Designing a minibinder against a HepT-like domain-containing protein

How do you grip a surface that is greasy in some places and charged in others? Our target, a HepT-like domain-containing protein, offers helices on which leucines, alanines and tyrosines lie among arginines and acidic side chains. A binder has to cover the nonpolar parts without stranding the charges away from water.

Here is the target: METRRVEDIMRLKSELELDASLVEPLVVSNRRAEERIAHGSSDELDYAALGYTIHNIYGCVENTCYRISKFFENGLSRDSWQKDLLSRMILDIQGVRPRFFSHEENLVWDEIRAFRHVFRNLYNRPFDSERLMLLQKNVPGAVGSYTRGVKRYLDFLDVLASELESYERT

And here is the starting design, a minibinder of 70 residues: GPTPEQVARFFKKNIRNFMKIKDLIDRFFDADPETRKKLFEQIIETAEKQDKLWDDLDDDDDDDDDDDDQ

In silico complex, binder last:
């Protein structure tokens, strides 16, 4: 009862852990799609599958961004908040929350975000496989940045919960 | 803004769609050519539902009339 706010923090921790656990099998599918292309597939559907594995990974990361923003930031604009979610992850909001991504990490994820719209038009127009494969080269590093961001956030949330328990007892 | 119940429902559906897309892609790798086309149509359809979930979350008039329980 007295620990209701601590309960909210612990719930956020569990949710971030869930998101991180979901990304691992998505990366396995992405690697498998990349391997098929590396072993000589030229099937347009194999390139499309690679694109959708990247899209799926981004969607999981986007969930994490939304959880963080929703928990700490009540002023998101409804007209463009999806675009704002990722851009807000570089902000250290003093007294509220640390940044989730560095500027450099965020630029890579923004490139992934911006490219996702290309994936849906594959059989309606020529597909830029060279651009897709350039994007794919960045995916392992981007996933690493996400995993490190989650770990930093879990540590931050532990500190926050401890501080909140001390405050609530006074 | 969305209610706590709308947010919880959004994450439940969104995660389900991620895992469905993953399952469809994994099955696509092992499928014959005709089955691959059908699986890919389902991947596209599920991704479109996912975008609609985000769009509906932005809508002030959004309610719980989603048919995802079928």
């Amino acid at each position: 009862m007295e620990t209701r706010r601590v309960e909210d923090i612990m719930r956020l921790k569990s949710e971030l852990e869930l998101d991180a656990s979901l990304v691992e099998p998505l990366v396995v599918s992405n690697r498998r799609a990349e391997e098929r292309i590396a072993h000589g597939s030229s099937d347009e559907l194999d390139y499309a599958a690679l694109g959708y594995t990247i899209h799926n990974i981004y969607g999981c990361v986007e969930n994490t961004c939304y959880r963080i923003s929703k928990f700490f930031e009540n002023g998101l604009s409804r007209d463009s908040w999806q675009k704002d979610l990722l851009s807000r992850m570089i902000l250290d909001i003093q007294g509220v929350r640390p940044r989730f991504f560095s500027h450099e990490e965020n630029l890579v994820w923004d490139e992934i975000r911006a490219f996702r719209h290309v994936f849906r038009n594959l059989y309606n127009r020529p597909f830029d496989s060279e651009r897709l494969m350039l994007l794919q080269k960045n995916v392992p590093g981007a996933v690493g940045s996400y995993t490190r961001g989650v770990k930093r956030y879990l540590d931050f949330l532990d500190v926050l919960a401890s501080e909140l328990e001390s405050y609530e007892r006074t | 803004g969305p209610t706590p119940e709308q947010v919880a429902r959004f994450f439940k559906k969104n995660i389900r769609n991620f895992m469905k897309i993953k399952d469809l892609i994994d099955r696509f790798f092992d499928a014959d050519p005709e089955t691959r086309k059908k699986l890919f149509e389902q991947i596209i359809e599920t991704a479109e539902k996912q975008d609609k979930l985000w769009d509906d979350l932005d809508d002030d008039d959004d309610d719980d009339d989603d048919d995802d329980d079928q």

Every structure we discuss, and every gain, loss or tie, is a computational estimate rather than a measurement. Each round mutates the current lead, our best binder so far, and is compared with it.

1. We begin with p.Asp60Glu, at a binder loop position that has no lasting contact with the target. The result is likely on par with the current lead. Glutamate finds no steady partner either, so we keep the starting design.

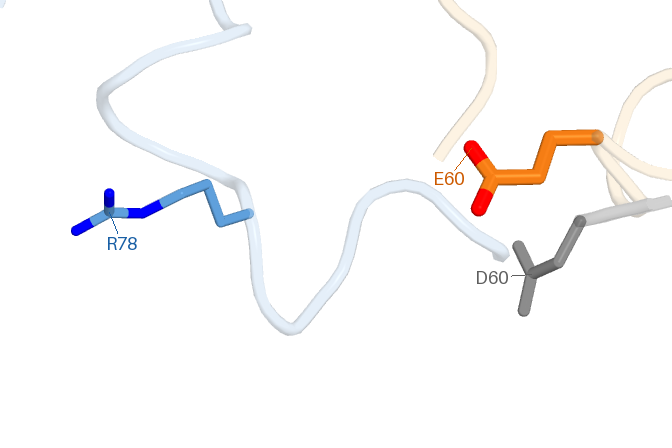
Here is p.Asp60Glu with target Arg78, the old side chain in gray, the new in orange and the target's residues in blue. These views use one predicted model apiece and draw its polar contacts as dashes; the discussion ignores those that don't recur across predictions.

2. Next is p.Phe28His/p.Asp30Asn/p.Phe40Gln. On the binder's first helix, Phe28 covers target Leu45, Asp46 and Ala49, and Asp30 pairs with target Arg32. On its second, Phe40 covers target Leu45, Ala48, Ala49 and Tyr52. This variant is predicted to bind far worse. The histidine and asparagine hydrogen-bond to target Asp46 and Arg32, but the glutamine reaches only Leu45. Lost nonpolar coverage is a plausible cause, though we cannot separate the mutations.

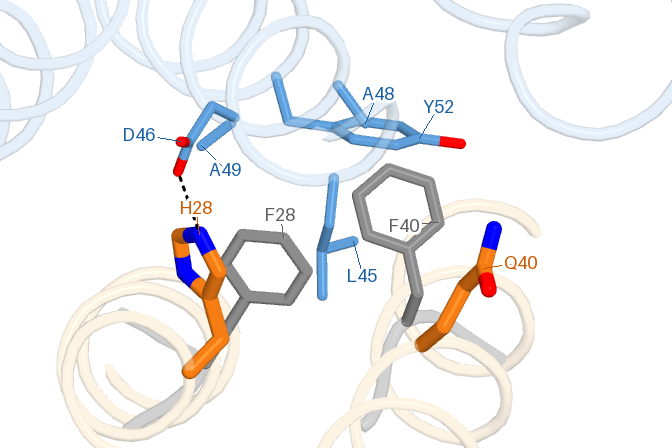
We see p.Phe40Gln/p.Phe28His with target Leu45, Asp46, Ala48, Ala49 and Tyr52.

3. Now take p.Val7His/p.Phe10Leu/p.Phe29Ala, all on the first helix. Binder Val7 grazes target Tyr66 and Lys70, binder Phe10 rests on that tyrosine, and binder Phe29 lies against target Arg32, Ala33 and Arg36. Engineered into the current lead, these mutations greatly loosen predicted binding. The binder cannot be placed reliably, so there are no contacts to interpret.

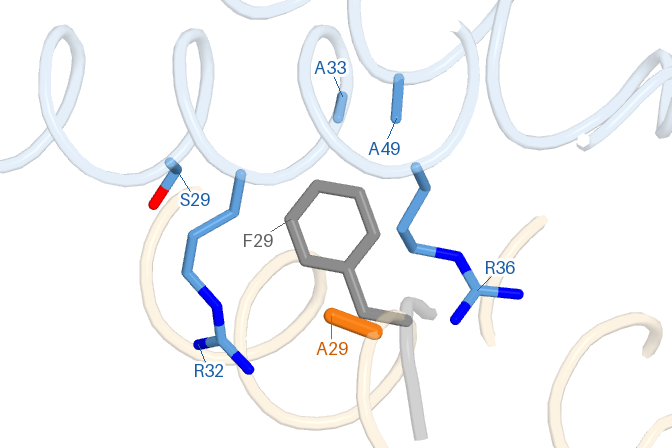
This is p.Phe29Ala with target Arg32, Ala33 and Arg36.

4. Consider p.Ile25Met/p.Phe29Lys/p.Phe40Lys. Ile25, on the binder's first helix, touches target Tyr52 and Thr53, while the phenylalanines cover the patches around target Ala33 and Ala49. Here, modelled binding suffers badly. No trustworthy arrangement emerges, perhaps because lysines are costly both beside arginines and on a nonpolar patch.

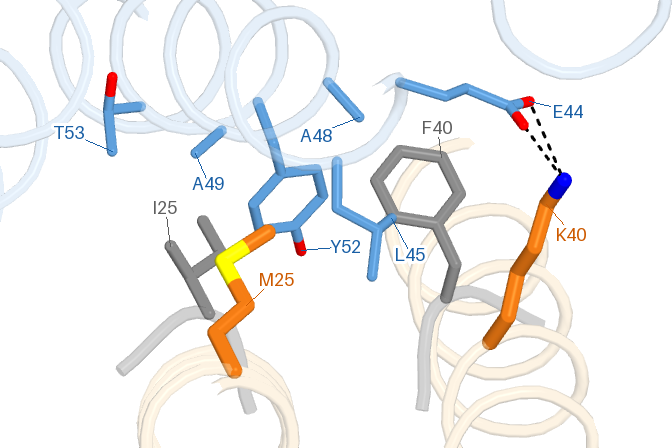
We see p.Phe40Lys/p.Ile25Met with target Leu45, Ala49, Tyr52 and Thr53.

5. In p.Pro2Gln/p.Lys22Arg/p.Phe29His, we replace a loop proline skimming target Tyr66 and Lys70, a first-helix lysine on target Pro25 and Leu26, and the phenylalanine over target Ala33. This one we drop, as it is expected to bind far worse. The glutamine meets target Trp81, and the arginine keeps only Pro25. The histidine hydrogen-bonds to the backbone of target Ser29 but loses target Arg36, which may contribute.

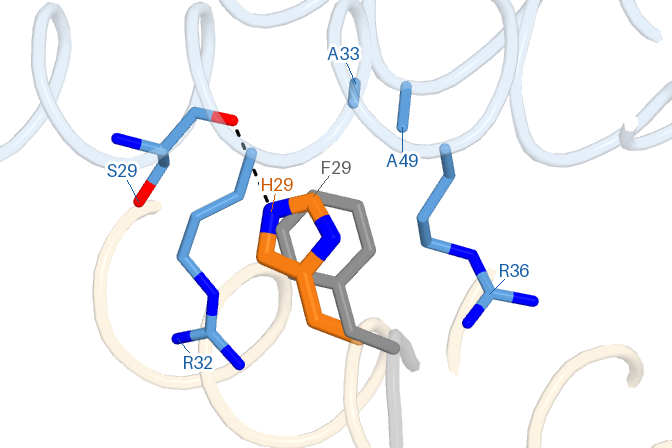
This is p.Phe29His with target Ser29, Arg32, Ala33 and Arg36.

6. With p.Ile15Lys/p.Asp26Ile/p.Asp30Glu, we alter first-helix residues that respectively touch target Leu22, hydrogen-bond to Ser29 and pair with Arg32. The target is predicted to find this a much looser partner. The binder shifts, the lysine meets target Leu18, and the other new side chains hardly reach Ser29 and Arg32. Losing those polar links may be the cost.

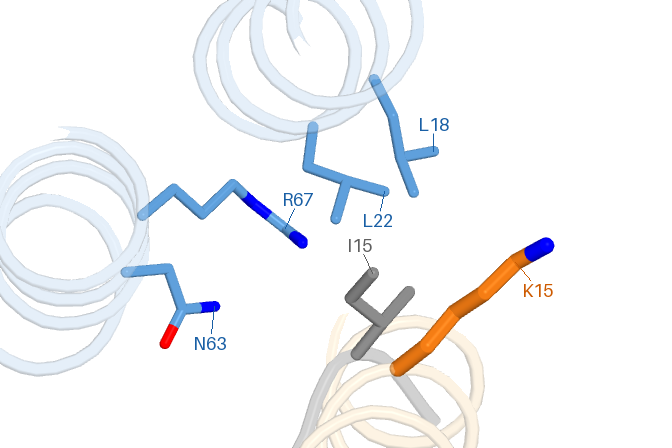
Here is p.Ile15Lys with target Leu18 and Leu22.

7. Still on the starting design, we try p.Phe40Met, where the ring covers target Leu45, Ala48, Ala49 and Tyr52. This is predicted to be a better binder, and it becomes the current lead. Methionine touches the same residues, so the contacts alone do not explain the gain. Its flexible, nonpolar chain may simply fit more comfortably.

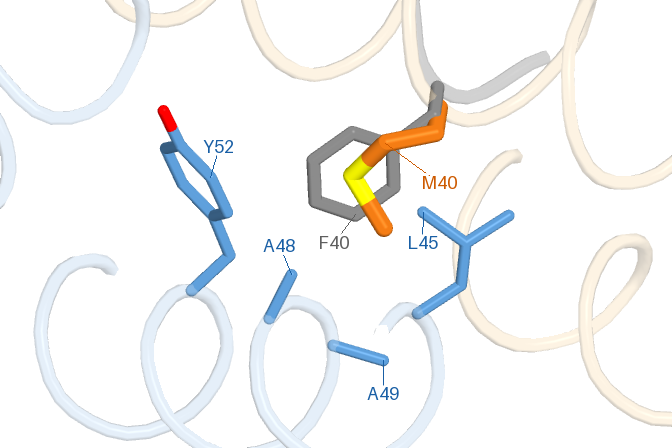
We see p.Phe40Met with target Leu45, Ala48, Ala49 and Tyr52.

8. Next comes p.Val7Ile/p.Phe11Met/p.Trp54Phe. The valine grazes target Tyr66 and Lys70, the first-helix phenylalanine touches target Asn63, Tyr66 and Arg67, and the second-helix tryptophan touches target Glu62, Tyr66 and Leu85. The variant is computed to bind about equally, and we set it aside. Isoleucine settles on Lys70, methionine keeps the old partners, and the new phenylalanine retains only Glu62, so gains and losses may cancel.

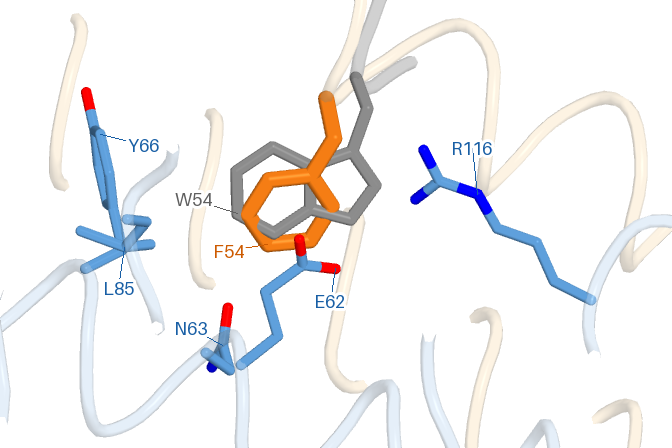
This is p.Trp54Phe with target Glu62, Tyr66 and Leu85.

9. What about p.Trp54Phe alone, replacing the indole against target Glu62, Tyr66 and Leu85? Engineered into the current lead, it preserves predicted binding and is not retained. The smaller ring gives up Leu85, suggesting that this contact is dispensable.

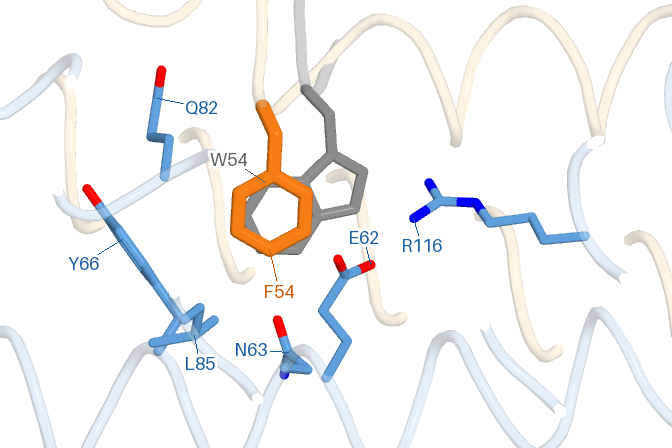
Here is p.Trp54Phe with target Glu62, Tyr66, Gln82 and Leu85.

10. With p.Ile44Ala, we trim a second-helix side chain resting on target Tyr52. Modelled binding is essentially unaffected, and the lead stays. The alanine and binder Glu41 now touch target Tyr123, which may compensate.

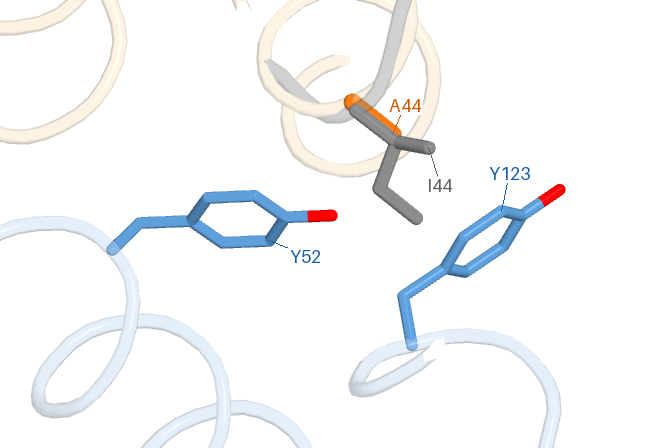
We see p.Ile44Ala with target Tyr52 and Tyr123.

11. Now take p.Asn14Gln/p.Phe29Leu/p.Asp51Glu. The first-helix asparagine hydrogen-bonds to target Asn63, the phenylalanine covers target Arg32, Ala33 and Arg36, and the second-helix aspartate pairs with target Arg120. This is a keeper, predicted to bind better, and it becomes the current lead. Glutamine keeps the hydrogen bond and adds packing, while leucine preserves the ring's contacts. Glutamate touches target His55, hydrogen-bonds to Gln82 and pairs with Arg116. Binder Asp26 also gains a salt bridge to target Arg32. Longer polar reach may help, but no single mutation can take the credit.

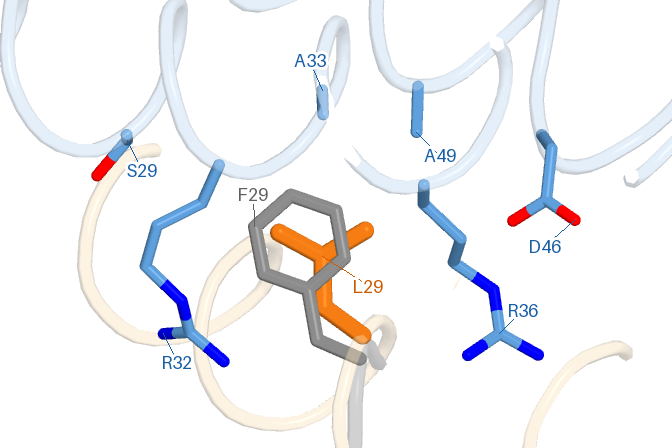
This is p.Phe29Leu with target Arg32, Ala33 and Arg36.

12. We return to p.Ile15Lys, now alone, where isoleucine touches target Leu22. The target is expected to find this a largely unchanged partner, so the lead stands. Lysine still touches Leu22, presumably through its hydrocarbon stem. That points toward the aspartate mutations as the trouble in round 6, although the background differs.

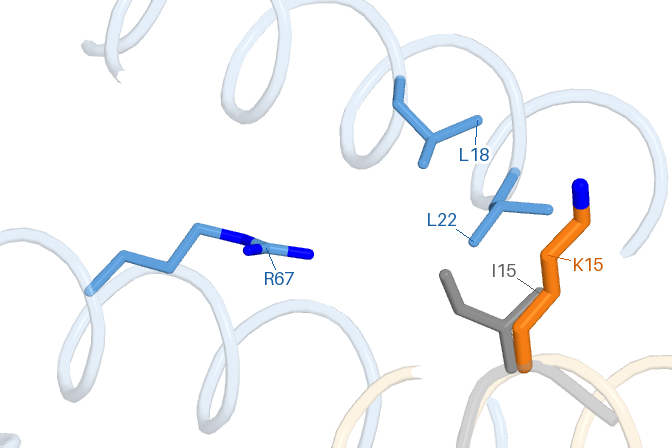
Here is p.Ile15Lys with target Leu18, Leu22 and Arg67.

13. In p.Pro2Ala/p.Phe11Met/p.Ala47Thr, the proline skims target Tyr66 and Lys70, the phenylalanine covers target Asn63, Tyr66 and Arg67, and the second-helix alanine touches target Tyr52. Predicted binding is on par with the current lead, which we keep. The new alanine's backbone hydrogen-bonds to Lys70, methionine holds the ring's partners, and threonine adds target His55. Polar links lost at binder Gln14 and Glu51 may offset those additions.

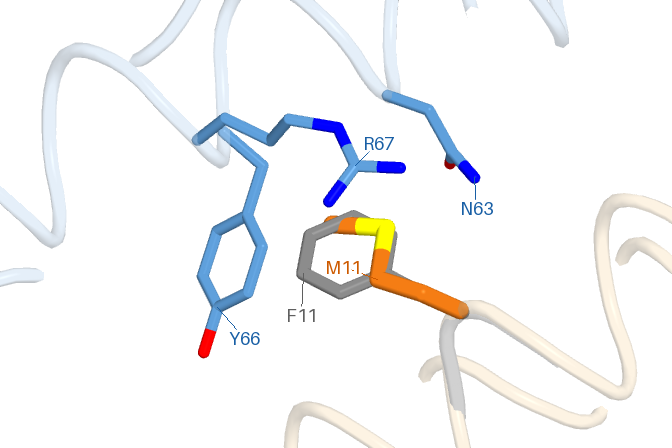
We see p.Phe11Met with target Asn63, Tyr66 and Arg67.

14. Consider p.Phe11Val/p.Glu48Asp/p.Glu51Ala. Besides that same phenylalanine, it changes the binder's second-helix Glu48, which has no steady partner, and Glu51, which engages target His55, Gln82 and Arg116. The variant is predicted to bind about equally and is not adopted. Valine keeps the ring's partners, aspartate stays free, and alanine touches target Arg120. The salt bridge to target Arg116 therefore seems optional.

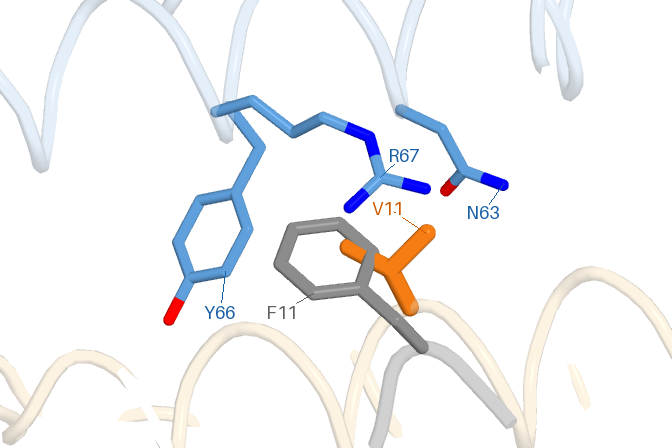
This is p.Phe11Val with target Asn63, Tyr66 and Arg67.

15. Next is p.Phe11Gln/p.Met19Trp/p.Met40Ile, replacing the ring beside target Arg67, a first-helix methionine on target Leu22, and the methionine over the target's Leu45 patch. These mutations preserve computed binding, leaving the lead in place. Glutamine hydrogen-bonds to target Asn63 and Arg67, tryptophan adds Pro25, and isoleucine holds only Leu45 and Ala48. The new contacts may balance the reduced coverage.

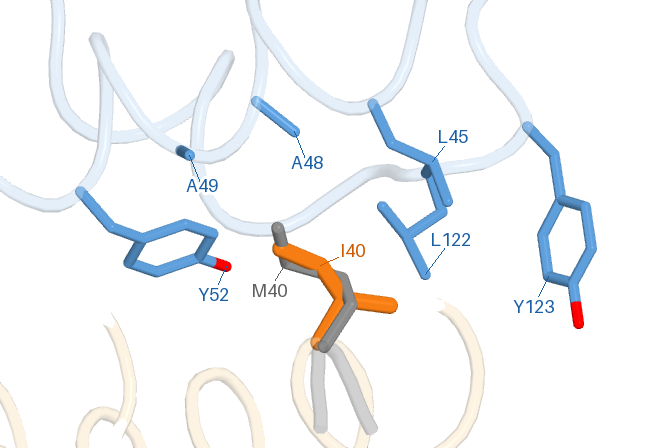
Here is p.Met40Ile with target Leu45, Ala48, Ala49 and Tyr52.

16. With p.Phe18Gln, we remove a first-helix ring lying across target Asn56, Gly59, Cys60 and Asn63. Predicted binding is about the same, and the lead holds. Glutamine hydrogen-bonds to Asn63 and the backbone of Asn56, apparently trading packing for polar contacts.

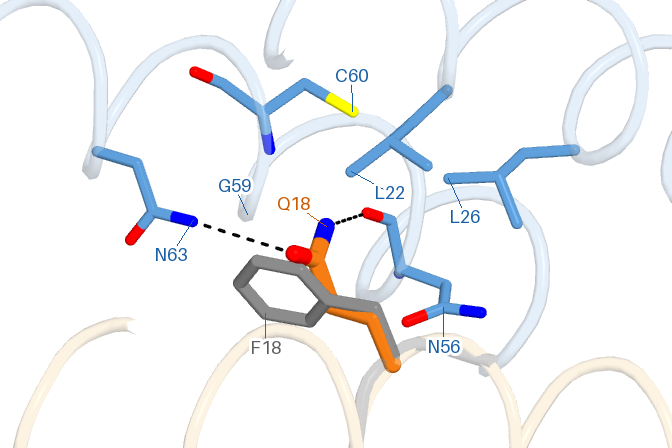
We see p.Phe18Gln with target Asn56, Gly59, Cys60 and Asn63.

17. Now we isolate p.Phe11Met, at the ring against target Asn63, Tyr66 and Arg67. The prediction is no gain, no loss, so phenylalanine stays. Methionine keeps the same partners, consistent with a position that accepts varied side chains.

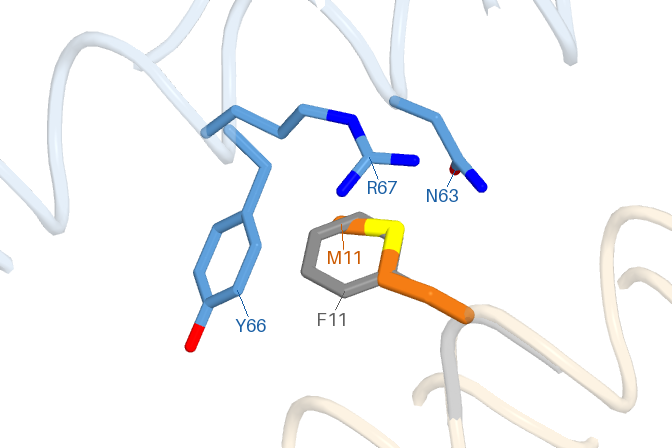
This is p.Phe11Met with target Asn63, Tyr66 and Arg67.

The best design overall carries p.Asn14Gln/p.Phe29Leu/p.Phe40Met/p.Asp51Glu, from rounds 7 and 11, and is predicted to bind better than the start, with a confidently modelled interface.

Its sequence is: GPTPEQVARFFKKQIRNFMKIKDLIDRFLDADPETRKKLMEQIIETAEKQEKLWDDLDDDDDDDDDDDDQ

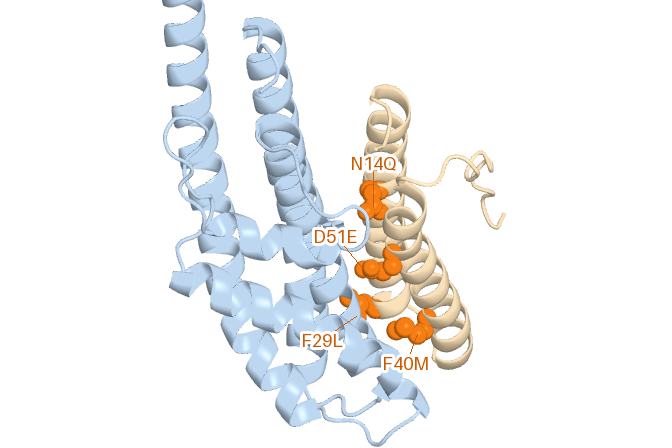
The whole final complex shows the target in pale blue, the binder in pale orange, and side chains that differ from the start as orange spheres.

So what does this target want? The predictions favor nonpolar side chains at binder positions 40 and 29. Methionine at 40, over target Leu45, Ala48, Ala49 and Tyr52, is the only gain traced to a single mutation, while leucine at 29 suits the surface around target Ala33. Nearby, they favor keeping binder Ile25 and Phe28 for packing, and binder Asp26 and Asp30 facing target Ser29 and Arg32.

Farther along, binder Gln14 and Glu51 belong to the best design, though their polar links appear expendable. Binder positions 11, 15, 18 and 44 tolerate quite different side chains, and either tryptophan or phenylalanine serves at 54. The predictions argue against glutamine or lysine at 40, against alanine, lysine or histidine at 29, and against replacing the aspartates at 26 and 30 together, with the caution that each of those losses comes from several mutations made at once.